Exploring a minibinder's interface with a bacterial nucleotidyltransferase

The target is a bacterial protein of the nucleotidyltransferase family, or possibly one domain of it. Its sequence is: MRYCNALVEGFRVENQTVLSKAFIKQTLLDNRQTLRKYGVKRIGLFGSYVRGTATVASDIDFLVELERLTFRDYMGLALFLEDLFQKDVDLVTPTSIKPGFKPYIEKEIEYVTEL

The binder is a helical miniprotein of 68 residues, which starts as: DDELKRILSKIIEFLLERMREIREENGDEDEESEIFLRKFEKKFEKFKKAGNIDKMIEFVELAIDYLQ

Computed backbone of the complex, before any changes:
């Protein structure tokens, strides 16, 4: 039985626990219709949650490709994800990535498949 | 690059004030709109304190979209 793993990974125990990357990715997939409502074409996880260095204070870093970069879709998505995970979220778009930083993100990015 | 950060800060402060004025003029005082603007400003202040120029530029672009 795997509920020991769920308890260790902070799944459903406390709002202040460190979320696993597997939980984050599955939760995004479970909410794919809402993501599409905000115009999400593709979303990936990177940063401390992928590297395994996240703490309870860490923001969750997402790379999002939006159909249109609008204030409403960006802020609506950010607030939806923050409410969903009870964590601060940092949304990065492809056009806001410095070219020199892009290879570092591409090296570690983990996209949610089946969106 | 402290000078670029200062310029970006001045730009977004101007844009934030205009965003608030337009919301008030249109009577768009719903709870969602107020929450969006407040959170937007809070995130900008966080990135400004961190010196994150890329995010500051992105937020300027978002503010311009709101005003269009």
């Amino acid at each position: 039985m795997r509920y020991c793993n769920a308890l260790v990974e902070g799944f459903r125990v406390e709002n202040q626990t460190v979320l696993s990357k597997a939980f984050i990715k599955q939760t995004l997939l479970d909410n794919r219709q809402t993501l599409r409502k905000y115009g999400v074409k593709r979303i990936g996880l990177f940063g401390s949650y992928v590297r395994g260095t996240a703490t309870v204070a860490s923001d969750i870093d997402f790379l999002v490709e939006l159909e249109r970069l609008t204030f409403r879709d960006y802020m609506g998505l950010a607030l939806f994800l923050e409410d969903l995970f009870q964590k601060d979220v940092d949304l990065v778009t492809p056009t806001s990535i410095k070219p020199g930083f892009k290879p570092y993100i591409e090296k570690e990015i983990e996209y949610v498949t089946e969106l | 690059d402290d000078e670029l950060k200062r310029i970006l800060s001045k730009i977004i402060e101007f844009l934030l004030e205009r965003m608030r004025e337009i919301r008030e003029e249109n009577g768009d005082e719903d709870e969602e709109s107020e929450i969006f603007l407040r959170k937007f400003e809070k995130k900008f202040e966080k990135f400004k304190k961190a010196g994150n120029i890329d995010k500051m530029i992105e937020f300027v672009e978002l503010a311009i979209d709101y005003l269009q």

The site centers on a target helix bearing F71, Y74, M75, L79 and E82. Beside it lie a strand running from V89 to V92 and loops carrying L69, T70, S96 and K98. All structures and binding outcomes here come from computation, not measurement. Each mutant carries substitutions in the binder and is compared with the baseline, the best design so far.

Does K to R at position 46, together with L to A at position 62, help or hurt? Result: it hurts predicted binding badly. In the baseline, K46 on helix 2 forms a salt bridge with the target's D59, and L62 on helix 3 packs against the target's L69, F71 and Y74. The mutant cannot be placed confidently. Arginine keeps the charge while alanine removes hydrophobic bulk, making position 62 the likelier, though unproven, cause.

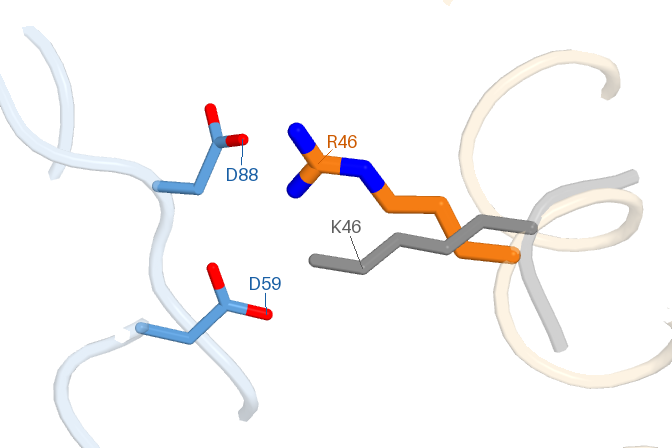
K to R at position 46 near target D59 and D88, overlaid on the baseline pose, with the old side chain gray, the new one orange and target residues blue. Each close-up shows one of several predicted models, with close polar atoms joined by dashes; a bond that most other predictions lack is treated as absent in the text.

What is the verdict on K to S at position 43 plus D to I at position 65? Result: strongly detrimental, by prediction. Serine on helix 2 loses lysine's salt bridge to the target's E82 and its hydrogen bond to the V89 backbone. On helix 3, isoleucine rests on the target's L69, replacing aspartate's contact with T70 and hydrogen bond to the F71 backbone. Either loss could matter.

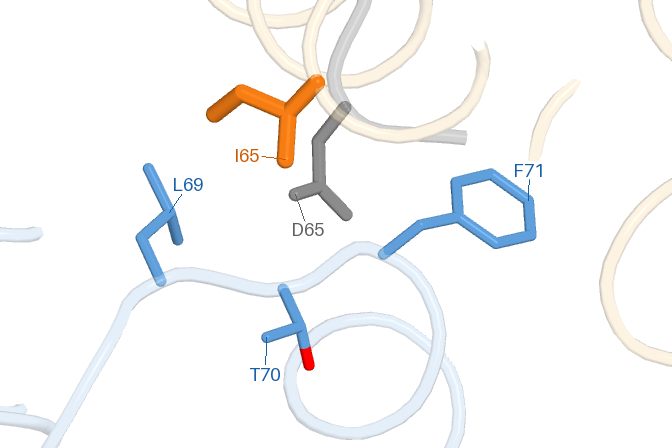
D to I at position 65, with target L69, T70 and F71.

Which binds more strongly, the baseline or a mutant with D to Y at position 65? Result: the baseline is predicted to, by far. No reliable pose emerges for the mutant. A bulky ring probably cannot reproduce the short aspartate's hydrogen bond to the target's F71 backbone.

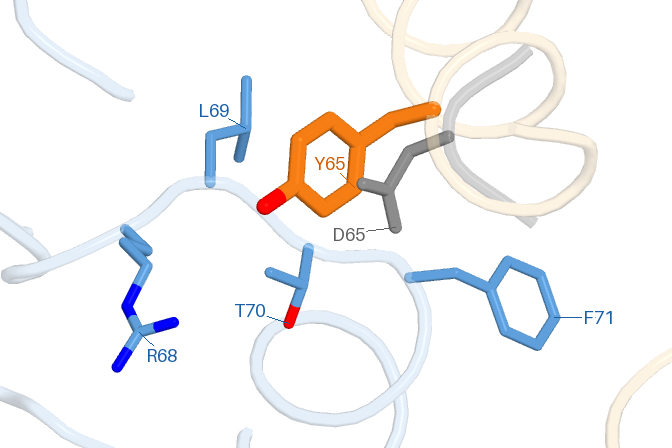
D to Y at position 65, overlaid on the baseline pose, with target R68, L69, T70 and F71.

Does E to A at position 58 enhance affinity? Result: no, predicted affinity is comparable. The glutamate on helix 3 hydrogen-bonds to the target's T93 and S96, whereas alanine only grazes S96. Some contacts made by the binder's F47 and K55 also disappear. The glutamate's bonds seem to add little, perhaps because water serves those hydroxyls about as well.

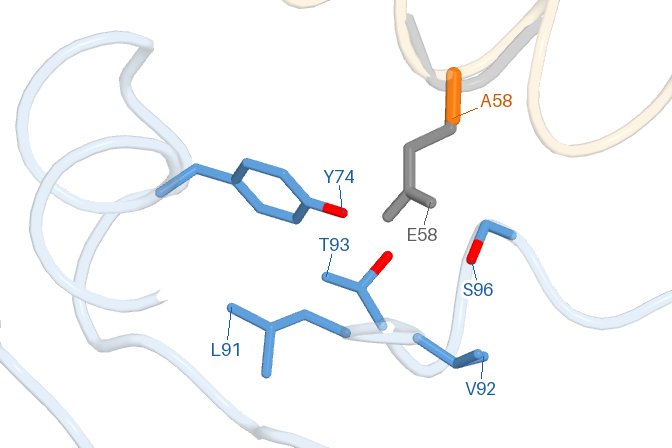
E to A at position 58, with target Y74, L91, V92, T93 and S96.

Does F to V at position 40 help or hurt? Result: it hurts considerably in the prediction. Both side chains reach from helix 2 to the target's F71 and M75, but contacts shift around them, and the binder's E32 loses its salt bridge to the target's R72. Valine probably fills this hydrophobic space less completely than the ring does.

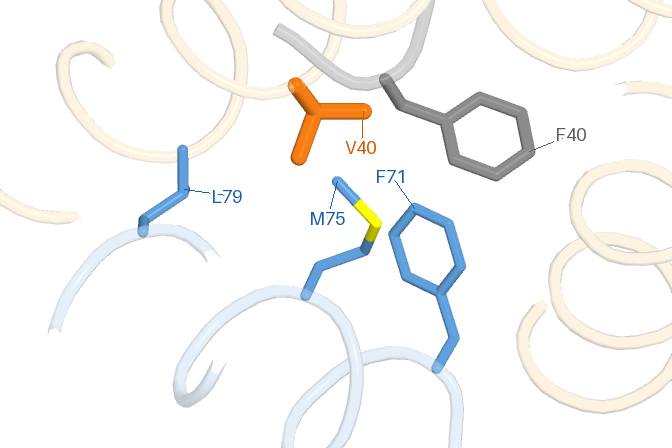
F to V at position 40, with target F71, M75 and L79.

What is the verdict on Y to M at position 66? Result: detrimental to predicted binding. Methionine, like tyrosine, packs against the target's F71 from helix 3, so the contacts alone do not explain the drop. A flat, rigid ring may suit F71 better than a flexible chain.

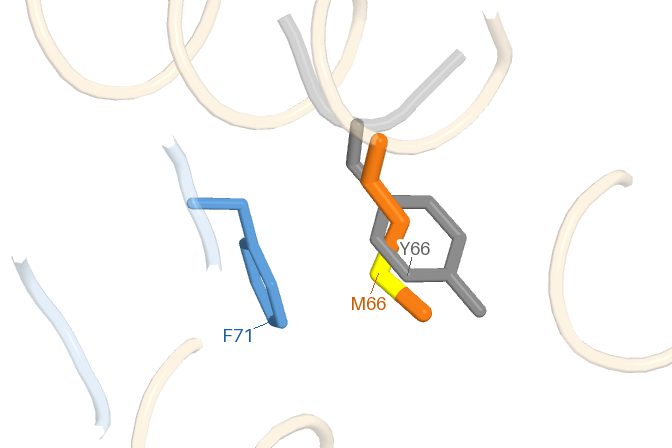
Y to M at position 66, with target F71.

Which ranks higher, the baseline or a mutant with F to M at position 40 and F to A at position 47? Result: the baseline is expected to bind much more strongly. Helix 2 gives up the ring against the target's F71 and M75 and the one against D90, and the mutant's placement becomes uncertain. Lost packing is plausible, but the two effects cannot be separated.

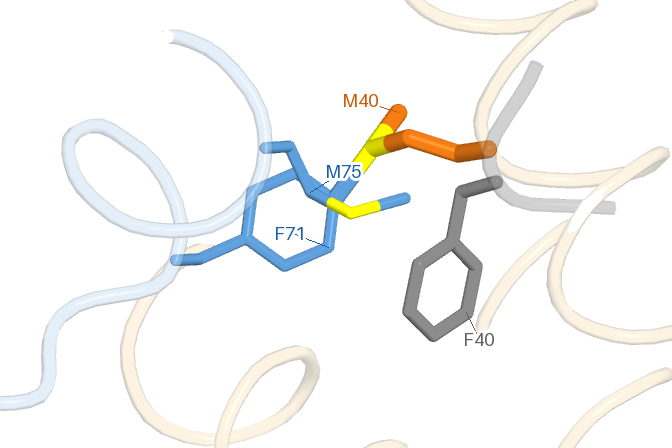
F to M at position 40, with target F71 and M75.

Is affinity enhanced by F to E at position 40 with D to Q at position 54? Result: no, computed affinity is greatly diminished. The modelled complex is too uncertain to read. Glutamate would bring a charge against the target's nonpolar F71 and M75, a likely penalty, though replacing D54, which touches the target's K98 from helix 3, may contribute.

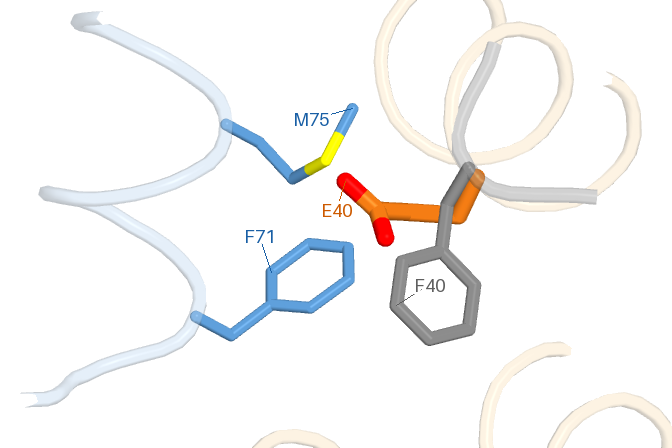
F to E at position 40, overlaid on the baseline pose, with target F71 and M75.

Does E to Y at position 32, paired with E to W at position 58, help or hurt? Result: it is predicted to hurt a great deal. Tyrosine on helix 2 drops the salt bridge to the target's R72, which the binder's E31 picks up. Tryptophan packs on the target's Y74 and S96 and hydrogen-bonds to T95, but the binder's F40 loses touch with M75. The large ring may disturb the fit, although neither substitution is tested alone.

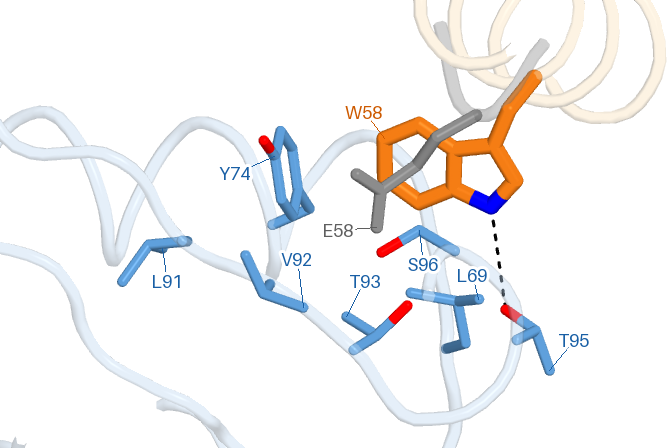
E to W at position 58, with target L69, Y74, L91, V92, T93, T95 and S96.

What is the verdict on K to I at position 55? Result: highly detrimental in the model. From helix 3, the lysine hydrogen-bonds to the target's Y74 and L91 backbone and pairs with D90. Isoleucine lacks both the reach and the amine for this, which may be why no convincing pose is found.

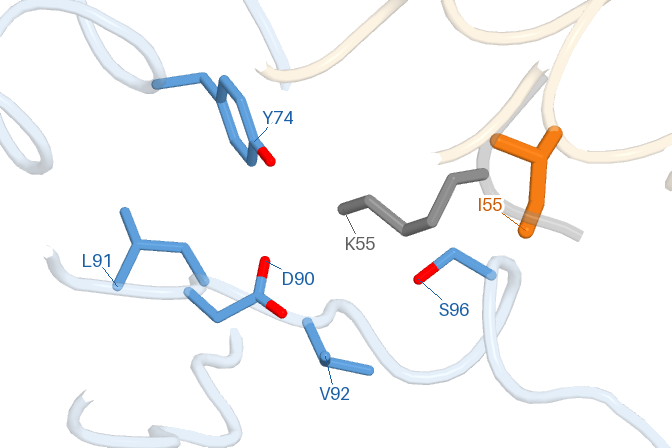
K to I at position 55, with target Y74, D90, L91, V92 and S96.

How does D to L at position 65 rank against the baseline? Result: the baseline is predicted to bind more strongly. Leucine packs on the target's L69, giving up T70 and the hydrogen bond to the F71 backbone. Although it resembles aspartate in shape, its hydrophobic contact apparently cannot make up for the polar one.

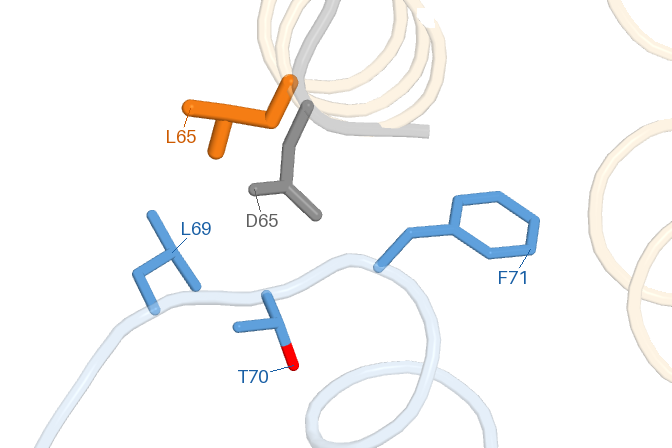
D to L at position 65, with target L69, T70 and F71.

Does F to Y at position 40 with L to A at position 62 enhance affinity? Result: no, expected affinity falls sharply. The mutant has no well-defined pose. Tyrosine adds a hydroxyl near the target's F71 and M75, while alanine withdraws bulk from L69, F71 and Y74. Either could spoil the hydrophobic fit.

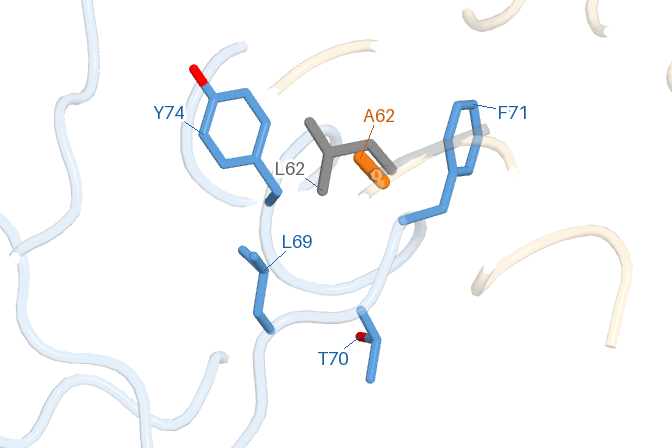
L to A at position 62, overlaid on the baseline pose, with target L69, T70, F71 and Y74.

Does N to D at position 52, together with D to P at position 54, help or hurt? Result: it helps predicted binding. Position 52, in the loop before helix 3, goes from no stable contact to touching the target's K98, while position 54 moves from K98 to S96. The binder's K39 and E58 also gain contacts. Aspartate may complement the lysine's charge, and proline may steady the start of the helix, but neither can be credited alone. Both substitutions enter the baseline.

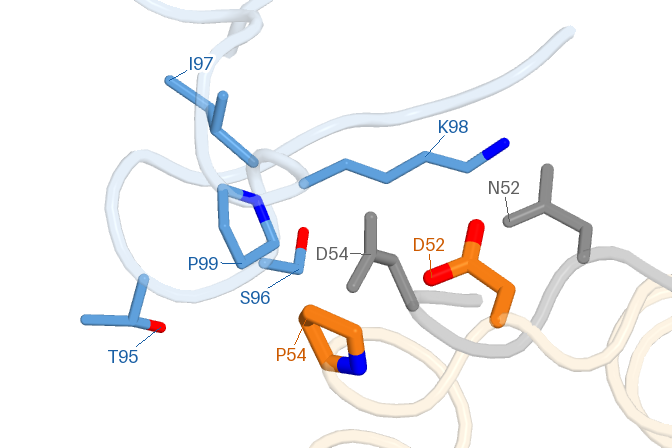
N to D at position 52 and D to P at position 54, with target T95, S96, I97, K98 and P99.

What is the verdict on F to I at position 36? Result: beneficial, according to the prediction. Isoleucine on helix 2 keeps the packing against the target's F71, M75 and L79 and lets go of G76. No contact is gained, so the reason is unclear, though a smaller hydrophobic side chain may sit more comfortably against this helix. I36 is carried forward.

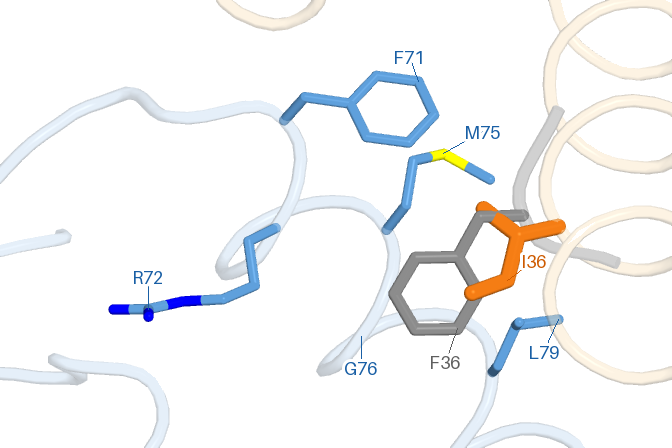
F to I at position 36, with target F71, R72, M75, G76 and L79.

Which binds more strongly, the updated baseline or a mutant with K to L at position 55 and E to D at position 58? Result: the baseline, by a wide predicted margin. Leucine trades hydrogen bonds to the target's Y74 and L91 backbone for packing on L69, T70 and Y74. Aspartate leaves the target's T93 and S96 for T70 and the F71 backbone, suggesting that helix 3 has slid. Losing the lysine is a plausible cause, given the earlier result with isoleucine.

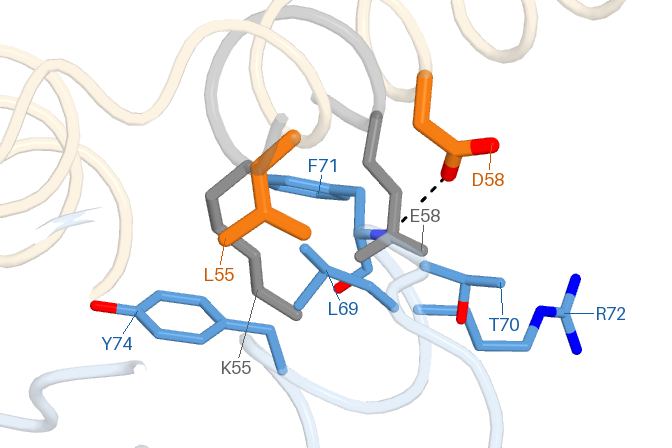
K to L at position 55 and E to D at position 58, with target L69, T70, F71, R72 and Y74 and the baseline binder overlaid on the mutant's pose.

Does L to A at position 62, by itself, enhance affinity? Result: no, modelled affinity is much diminished. In the baseline, leucine nestles among the target's L69, T70, F71 and Y74, and without it the binder cannot be positioned with confidence. Alanine probably leaves a cavity, which could also account for both earlier mutants carrying it.

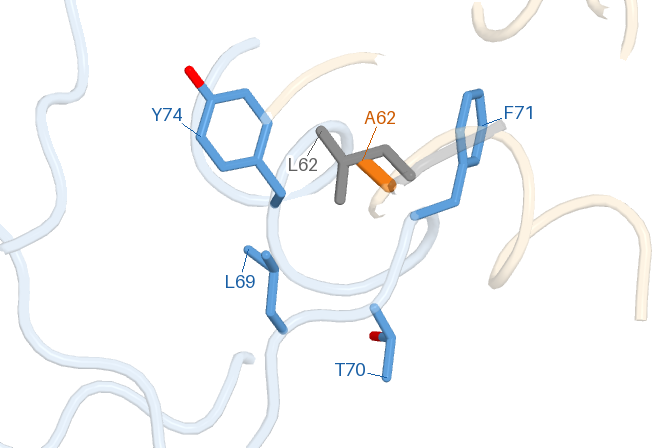
L to A at position 62, overlaid on the baseline pose, with target L69, T70, F71 and Y74.

Does I to V at position 36 help or hurt? Result: neither, as predicted binding is about the same. Valine retains the target's F71 and L79 but no longer reaches M75. A compact, branched hydrophobic residue seems sufficient here. The baseline keeps isoleucine.

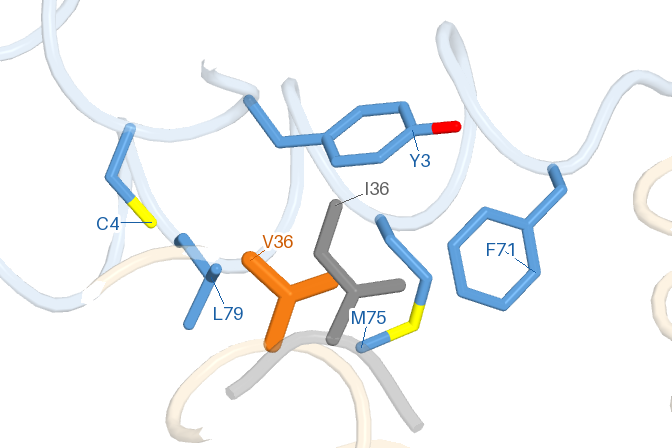
I to V at position 36, with target Y3, C4, F71, M75 and L79.

What is the verdict on D to N at position 65? Result: neutral in the prediction. Asparagine preserves the contact with the target's T70 and the hydrogen bond to the F71 backbone. Set beside leucine and tyrosine, this suggests that a small hydrogen-bonding group matters more than charge. The baseline keeps aspartate.

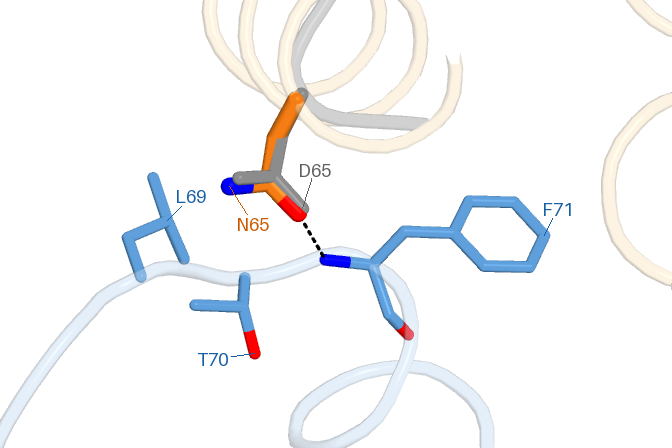
D to N at position 65, with target L69, T70 and F71.

The best design overall carries F to I at position 36, N to D at position 52 and D to P at position 54. It has a confidently modelled interface and is predicted to bind far better than the starting design. Its sequence is: DDELKRILSKIIEFLLERMREIREENGDEDEESEIILRKFEKKFEKFKKAGDIPKMIEFVELAIDYLQ

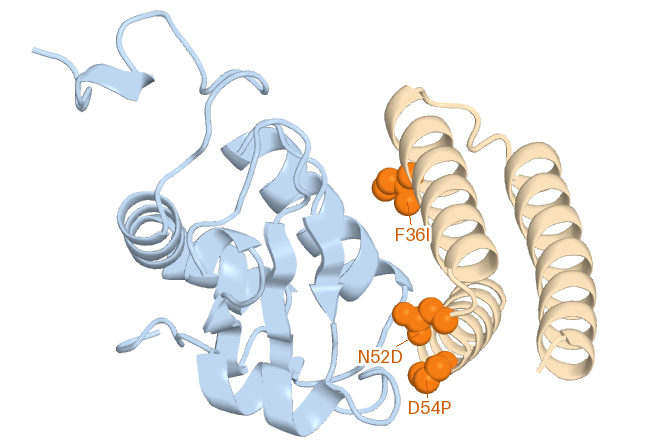
The final complex, with the target pale blue, the binder pale orange and side chains that differ from the start as orange spheres.

For this target, the predictions favor closely fitted hydrophobic packing around its F71, Y74 and M75. The binder does best with phenylalanine at 40, leucine at 62, tyrosine at 66 and a compact isoleucine or valine at 36. Shrinking 40 or 62 carries a large predicted cost, and methionine at 66 a smaller one.

Around that patch, the predictions favor lysine at binder position 55, reaching the target's Y74 and L91 backbone, and aspartate or asparagine at 65, bonding to the F71 backbone. Hydrophobic replacements at either are best avoided. The binder's D52 and P54 are favored as a pair beside the target's S96 to P99 loop, while position 58 tolerates alanine. The binder's K43, K46 and F47 also contact the target, but they change only alongside other substitutions, so their individual worth remains open.